# A minibinder against an Oligoflexus response regulator

The surface covered by this binder spanned two stretches of a response regulator from Oligoflexus. Helices near the target's N-terminus offered a largely hydrophobic patch, while a region farther along the chain offered nonpolar side chains among charged ones. The binder, 93 residues in three helices, lay across both.

Target sequence: MAEADLETKAAAGDTEAQCSLAFLYEIGIEREQDYRKAAQYWQMAAKAGRQLAVDKLKLLLEEGKIEASWLEPEITESPGARIAHESRPGMELGPKILMADDEEELRTIVSEVLHQAGYRVIQALNGEEAVQKVLANPDVRLIITDLKMPKLNGLQFVKTLRRMRLAESSRIVVMTAYSQPALIAEGKKLAIDSWLVKPVQPETLLETVKRLLERKNHVA

Starting binder: SEKEREKEEKRQLLITNFQLLMLINILLNMVKDKVSKEKLEEFKKRREELSDKVFTVAIILGDGGDDKVSIAELKDIFNQLAELIKEIIKHLS

Here is the predicted structure of the unmutated complex.
Amino acid sequence: MAEADLETKAAAGDTEAQCSLAFLYEIGIEREQDYRKAAQYWQMAAKAGRQLAVDKLKLLLEEGKIEASWLEPEITESPGARIAHESRPGMELGPKILMADDEEELRTIVSEVLHQAGYRVIQALNGEEAVQKVLANPDVRLIITDLKMPKLNGLQFVKTLRRMRLAESSRIVVMTAYSQPALIAEGKKLAIDSWLVKPVQPETLLETVKRLLERKNHVA
Amino acid sequence: SEKEREKEEKRQLLITNFQLLMLINILLNMVKDKVSKEKLEEFKKRREELSDKVFTVAIILGDGGDDKVSIAELKDIFNQLAELIKEIIKHLS
């Protein structure tokens, strides 16, 4: 009954299996590293709408690990792709914002305010999830993080991103109930763009987000 | 320079180790109904222990402590993550 291997599951459209196989071939675990096969499985997941796979393909192309000729351009020109365009969120949606805070009520309120203003919000409950969400969403434009959260606190999270050279063009807002001059000075060294002390009024939050994202619209 | 090459290799290993933690989460979700509750909790515990090692190293490297973390230590964490992945996959086929 449930004895299908990863390859069979991926062929049947299981995007978790497709992403798993893509990772296994890309990294060379359990099987020999094979970027061509990795690209095959990332493509399958990307066609199913998995943004991680879209971003992984772009990165692998930029790094020269895969070639454009390995990708099936007719997939993006197929009738299925045109149908997907009609039903998917368009590129005209607002920038992606990551909200990293372990307080559910606050995350919900902030996310609702930002969604109502037209932004796409990705939530993370702790520092591990926050790193994973950035890895899965490298196009995130602004990160709002609390200082106090499990796994990595907010400053450790930013330092980890900088060390990994992730989200380098993203704006960083620290939203916290507590500020100290030493923490603010350390944040300046990390290029944190703004500090907001809780509770933050919706107008102040929106003004800050709009201000920080304005310059990216003119640089493109 | 050799220092810059080593720093880049550590960066790549750190990213890879975070990606393996993501892969383990995907695999655990796929296997949750195919193994005993005890086996699933064993896998989750091993993942959490490895996650702690990854984050310990990430904090040190984020603070500029490259002299405190060797490539060999990062490869050891990678190998342990890879072994857990191989074990979980045995239950999917």

All structures and changes in binding described here came from calculation, not experiment.

## Helix 2 and the C-terminus

Trial 1 made F55Y and L92V in the binder, and predicted affinity rose. On helix 2, F55 had packed against the target's E128 and L152; tyrosine kept L152 and exchanged E128 for K151, while the binder's F18 and L21 picked up E128. At the end of helix 3, valine kept leucine's contact with target L6 and added K9. A hydroxyl may suit the charged surroundings of position 55, but either mutation could have been responsible. Both entered the running best.

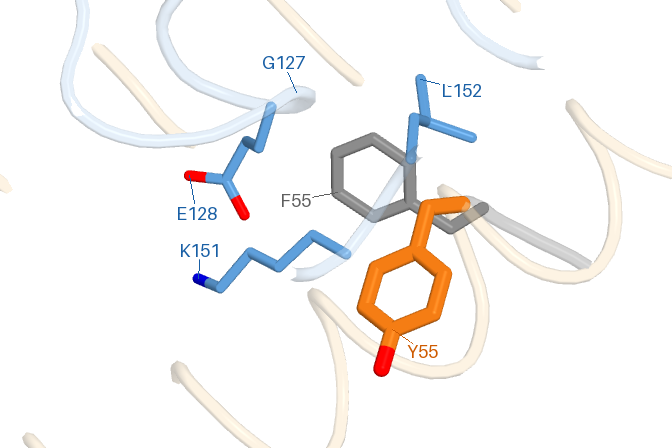
F55Y beside target E128, K151 and L152, with the old side chain gray, the new one orange and target residues blue. Dashes in these pictures mark polar contacts in a single prediction; the text goes by what most predictions agree on, which may be fewer bonds.

## Along helix 1

With K10E and Q19R in trial 2, computed binding went down sharply. K10 had only grazed target R163, and glutamate formed a salt bridge to it, but the binder's K7 lost its packing and backbone hydrogen bond there. R19 gave up glutamine's packing on target F23 for a salt bridge with E26, close to the like charge of K56. The new ion pairs apparently could not repay what they disturbed, and neither mutation was kept.

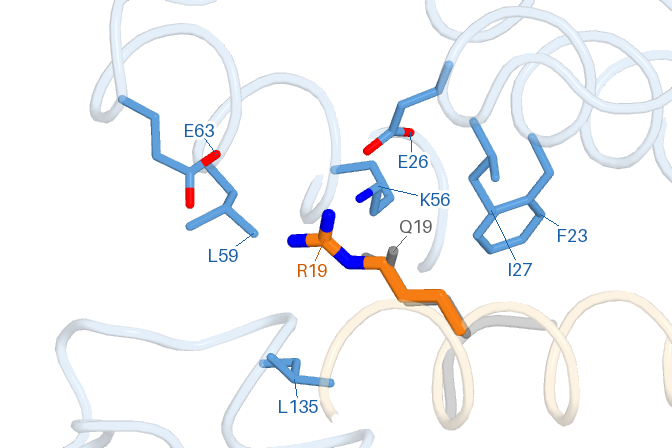
Q19R with target F23, E26 and K56.

Trial 3, combining F18E and V92L, was strongly disfavored by the calculation. F18 had rested on target E128, V131 and M164; glutamate kept V131 and reached L135 but lost the other two. L92 let go of target K9. Placing a carboxylate against nonpolar side chains, near an acidic residue, was probably the larger cost.

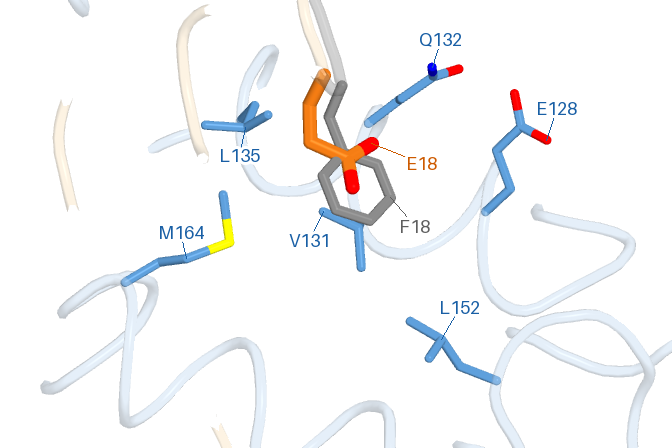
F18E among target E128, V131, L135 and M164.

The trial 4 design, with R11A and L20F, was predicted to bind more weakly. R11 had packed on target M164 and R165 and hydrogen-bonded to the M164 backbone, a bond alanine's side chain cannot make. F20 covered target I27 and I29 as leucine had, but the binder's F78 lost both, perhaps crowded out by the new ring. The running best stayed unchanged.

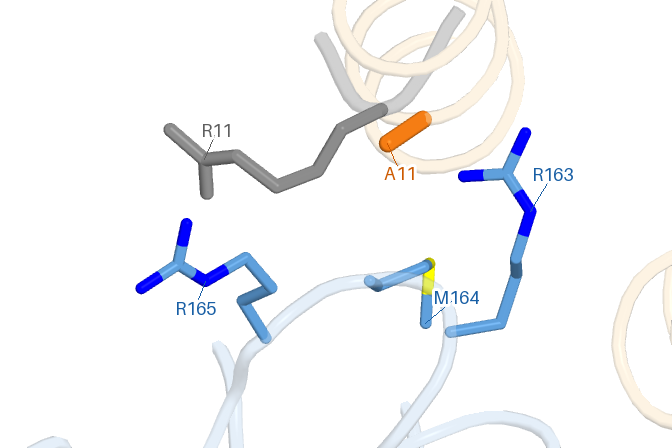
R11A next to target R163, M164 and R165.

## Helices 2 and 3

Y55N and L81F, in trial 5, were predicted to be advantageous. Asparagine gave up tyrosine's packing on target K151, kept L152 and hydrogen-bonded to E128, a natural partner for an amide. L81 had made no steady contact with the target, and F81 only brushed I29. The binder's Q19 also gained a hydrogen bond to target E26. The contacts pointed toward N55, though an effect of F81 within the binder could not be excluded. Both were carried forward into the new running best.

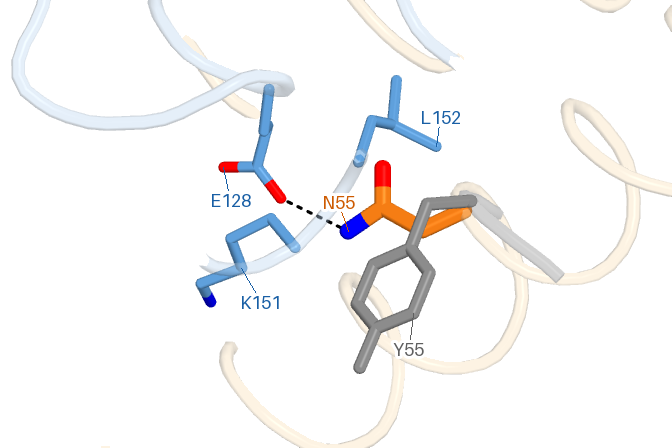
Y55N with target E128, K151 and L152.

## The start of helix 1

Predicted affinity fell in trial 6, which introduced E8K and R11F. Lysine abolished E8's salt bridge with target R165. F11 packed on target R163 and M164 but could not supply arginine's hydrogen bond to the backbone, and the binder's K7 slipped off R163. Relieving the like-charge pairing of R11 with R165 did not seem to make up for these losses.

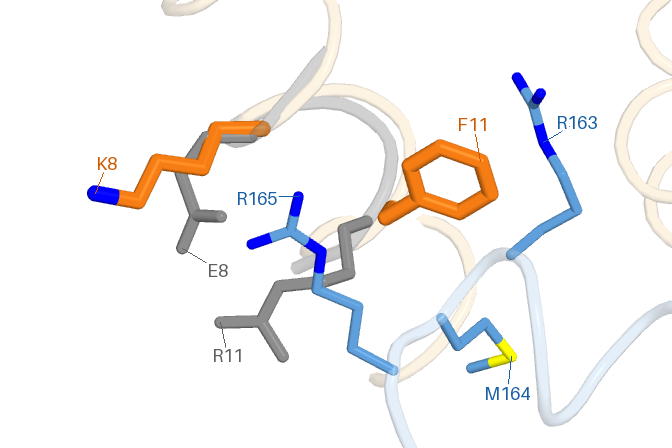
R11F and E8K facing target R163, M164 and R165.

## The middle of helix 1 and its neighbors

Trial 7 made two conservative mutations, I15V and L23I, and computed binding went down. The shorter V15 held target M164 but lost L135. Isoleucine at 23 kept the target's F23 but lost S20, and the binder's Q19 and M22 also came away from that ring. Side-chain length and branching appeared to matter here, beyond hydrophobicity alone.

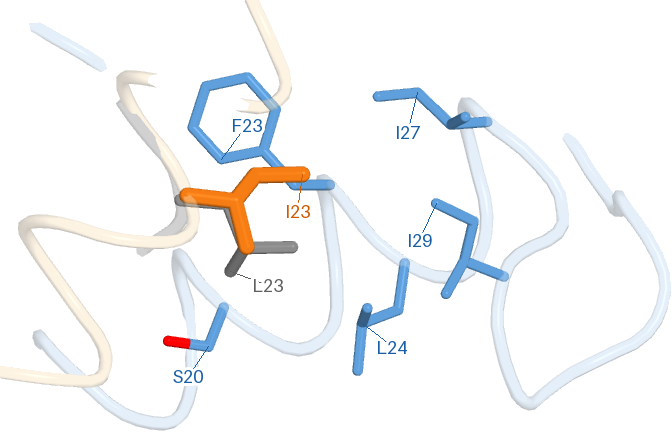
L23I against target S20, F23 and L24.

L23G with N55I, in trial 8, was predicted to be damaging. Glycine, a poor helix former, left almost nothing of leucine's packing on target S20 and F23. I55 lay against target E128, K151 and L152 but had no means of making asparagine's hydrogen bond. Either change could explain the loss, and both were dropped.

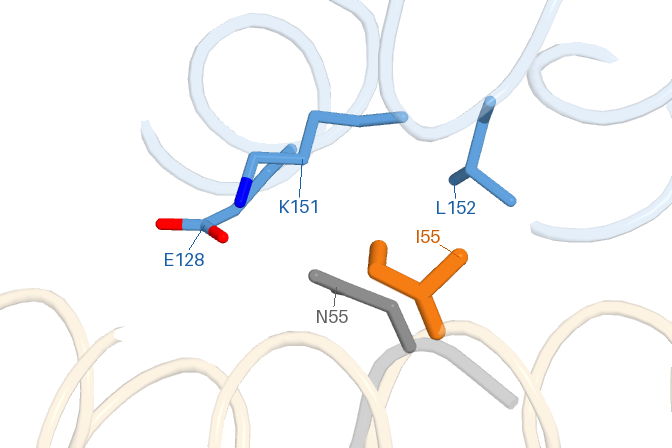
N55I beside target E128, K151 and L152.

## Both ends of the interface

In trial 9, N17L and V92L left predicted affinity about where it was. Position 17 made no steady target contact as either residue. L92 traded valine's packing on target L6 and K9 for a backbone hydrogen bond to K9, which suggested some latitude at this end of the binder. The running best kept N17 and V92.

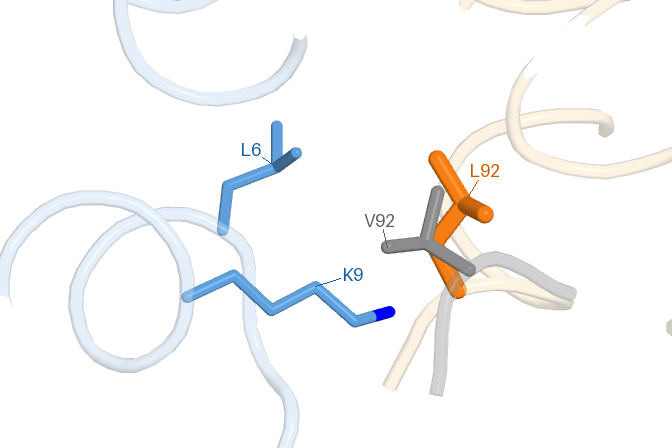
V92L near target L6 and K9.

Trial 10 paired R11Y with L20M, and the design was predicted to bind far more weakly. Tyrosine packed on target R163 but lost arginine's contacts with M164 and R165, and the binder's K7 again lost its hold on R163. M20 kept leucine's partners, target I27 and I29. Suspicion therefore fell on position 11, where every replacement had lost the hydrogen bond to the M164 backbone, though none was tested alone.

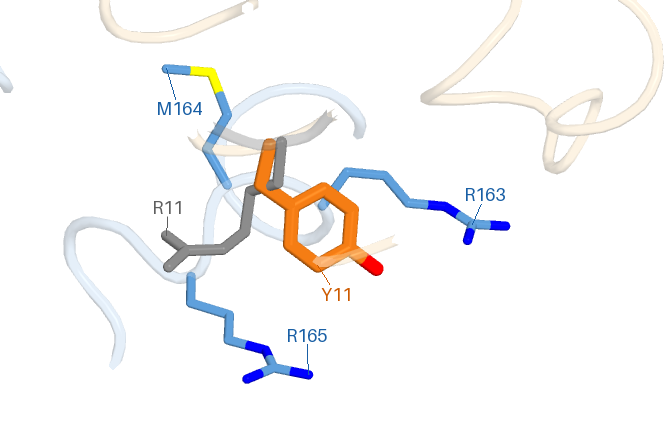
R11Y with target R163, M164 and R165.

For N55F and V92L in trial 11, computed binding dropped steeply. F55 packed on target E128, K151 and L152 without asparagine's hydrogen bond, and the binder's S51 lost its own bond to K151. Binder F18 also lost target E128 and its backbone bond to Q132. L92 retained only glancing contacts. Since V92L had been tolerated in trial 9, the likelier cause was a wholly nonpolar ring between two charges.

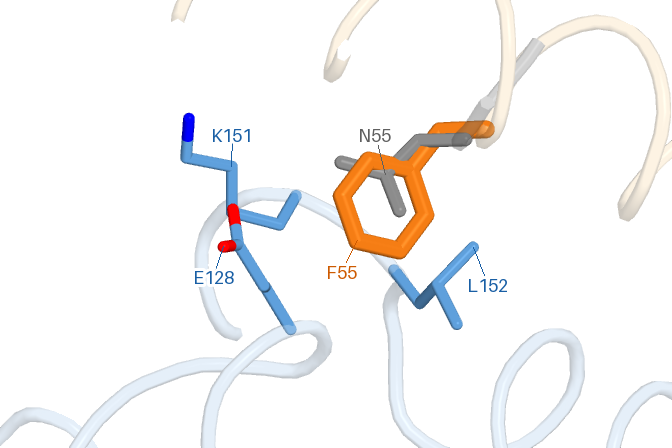
N55F among target E128, K151 and L152.

## The flanks of helices 1 and 2

M22F and I59V were predicted to be tolerated in trial 12, with no clear gain. F22 kept methionine's contacts with target F23 and Q132 and added L52, while the binder's Q19 lost F23 and E26. V59 kept target Q156 but no longer reached L152. These changes may have offset one another or simply been minor; neither mutation was adopted.

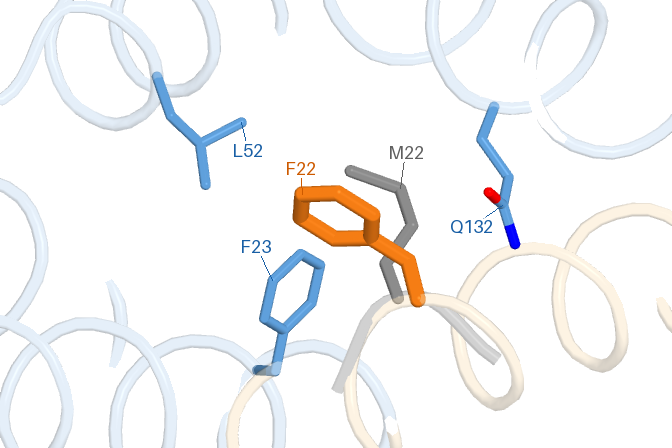
M22F with target F23, L52 and Q132.

Trial 13 tried R5E with I59V, and computed binding was essentially unchanged. Position 5 had no steady contact with the target before or after its charge was reversed. V59 again lost only target L152, suggesting that this contact was dispensable. The running best stood.

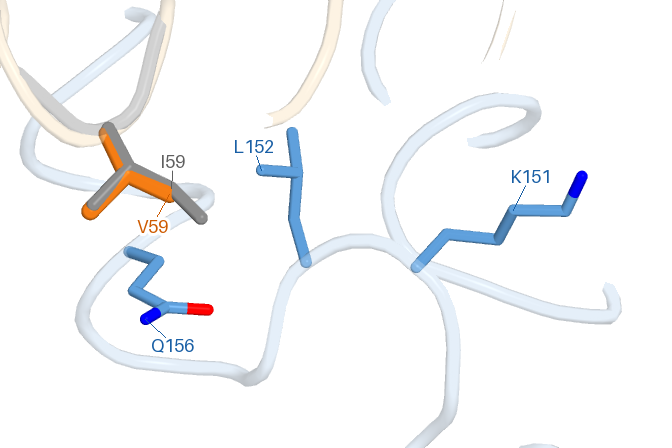
I59V near target K151, L152 and Q156.

## The hydrophobic face and its polar border

The calculation heavily disfavored L14R with L23F in trial 14. Arginine kept L14's packing on target M164 but brought a positive charge up against R163, from which the binder's K7 was lost. Phenylalanine at 23 retained target S20 and F23 and added L24, while binder Q19 lost its packing on the target's F23. Repulsion was a plausible cause, although the larger ring may also have fitted poorly.

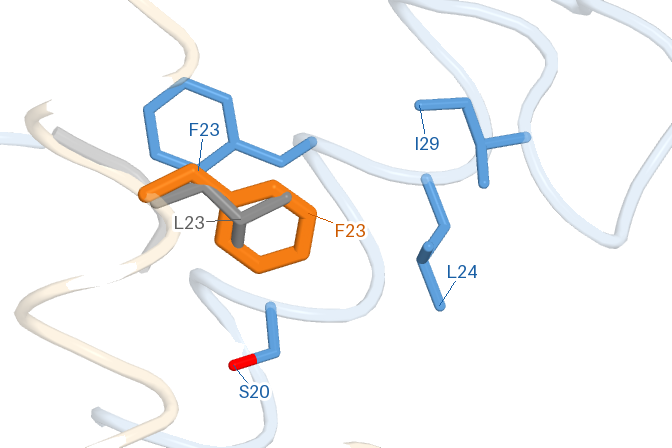
L23F against target S20, F23 and L24.

With S51V and D63E in trial 15, predicted affinity fell. Serine had hydrogen-bonded to target E128 and K151; valine merely packed on E128, and the binder's N55 switched its hydrogen bond from E128 to the K151 backbone. Glutamate at 63 preserved aspartate's salt bridge with target K159 but came close to the like charge of E186. Both mutations plausibly strained the polar contacts of helix 2, and neither was kept.

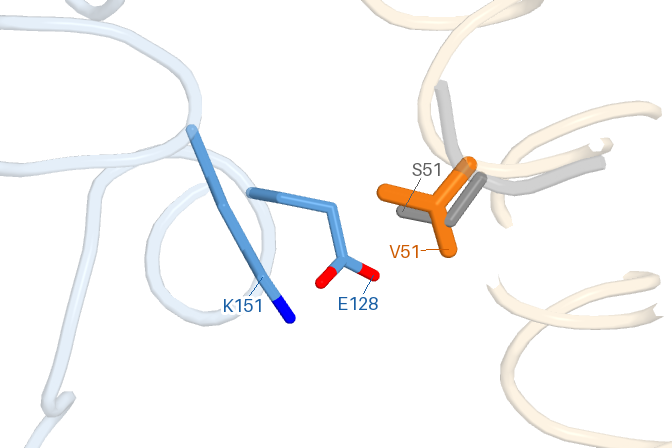
S51V beside target E128 and K151.

## What the target wants

The best design overall came from trial 5. It differed from the start by F55N, L81F and L92V, and was predicted to bind much more tightly, with a confidently modelled interface.

Final binder: SEKEREKEEKRQLLITNFQLLMLINILLNMVKDKVSKEKLEEFKKRREELSDKVNTVAIILGDGGDDKVSIAELKDIFNQFAELIKEIIKHVS

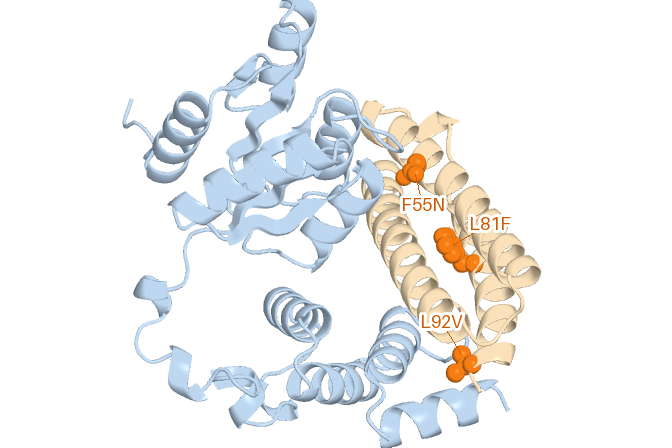
The final complex, with the target pale blue, the binder pale orange and side chains that differ from the start as orange spheres.

Because mutations came in pairs, preferences at single positions remained inferences. The predictions favored a hydrophobic face on binder helix 1: L14, I15 and F18 around target M164, L20 on I27 and I29, and L23 on S20 and F23. At the start of that helix, they favored R11 bonding to the target's M164 backbone, with K7 on R163 and E8 paired to R165. On helix 2, they favored small hydrogen-bonding residues, S51 and N55, facing target E128 and K151, and aspartate at 63 opposite K159. Binder positions 5, 17, 22, 59 and 92 appeared more permissive.

The calculations argued against new charges at binder positions 14, 18 and 19, resizing or reshaping residues 15, 20 and 23, replacing R11, and putting purely nonpolar side chains at 51 or 55.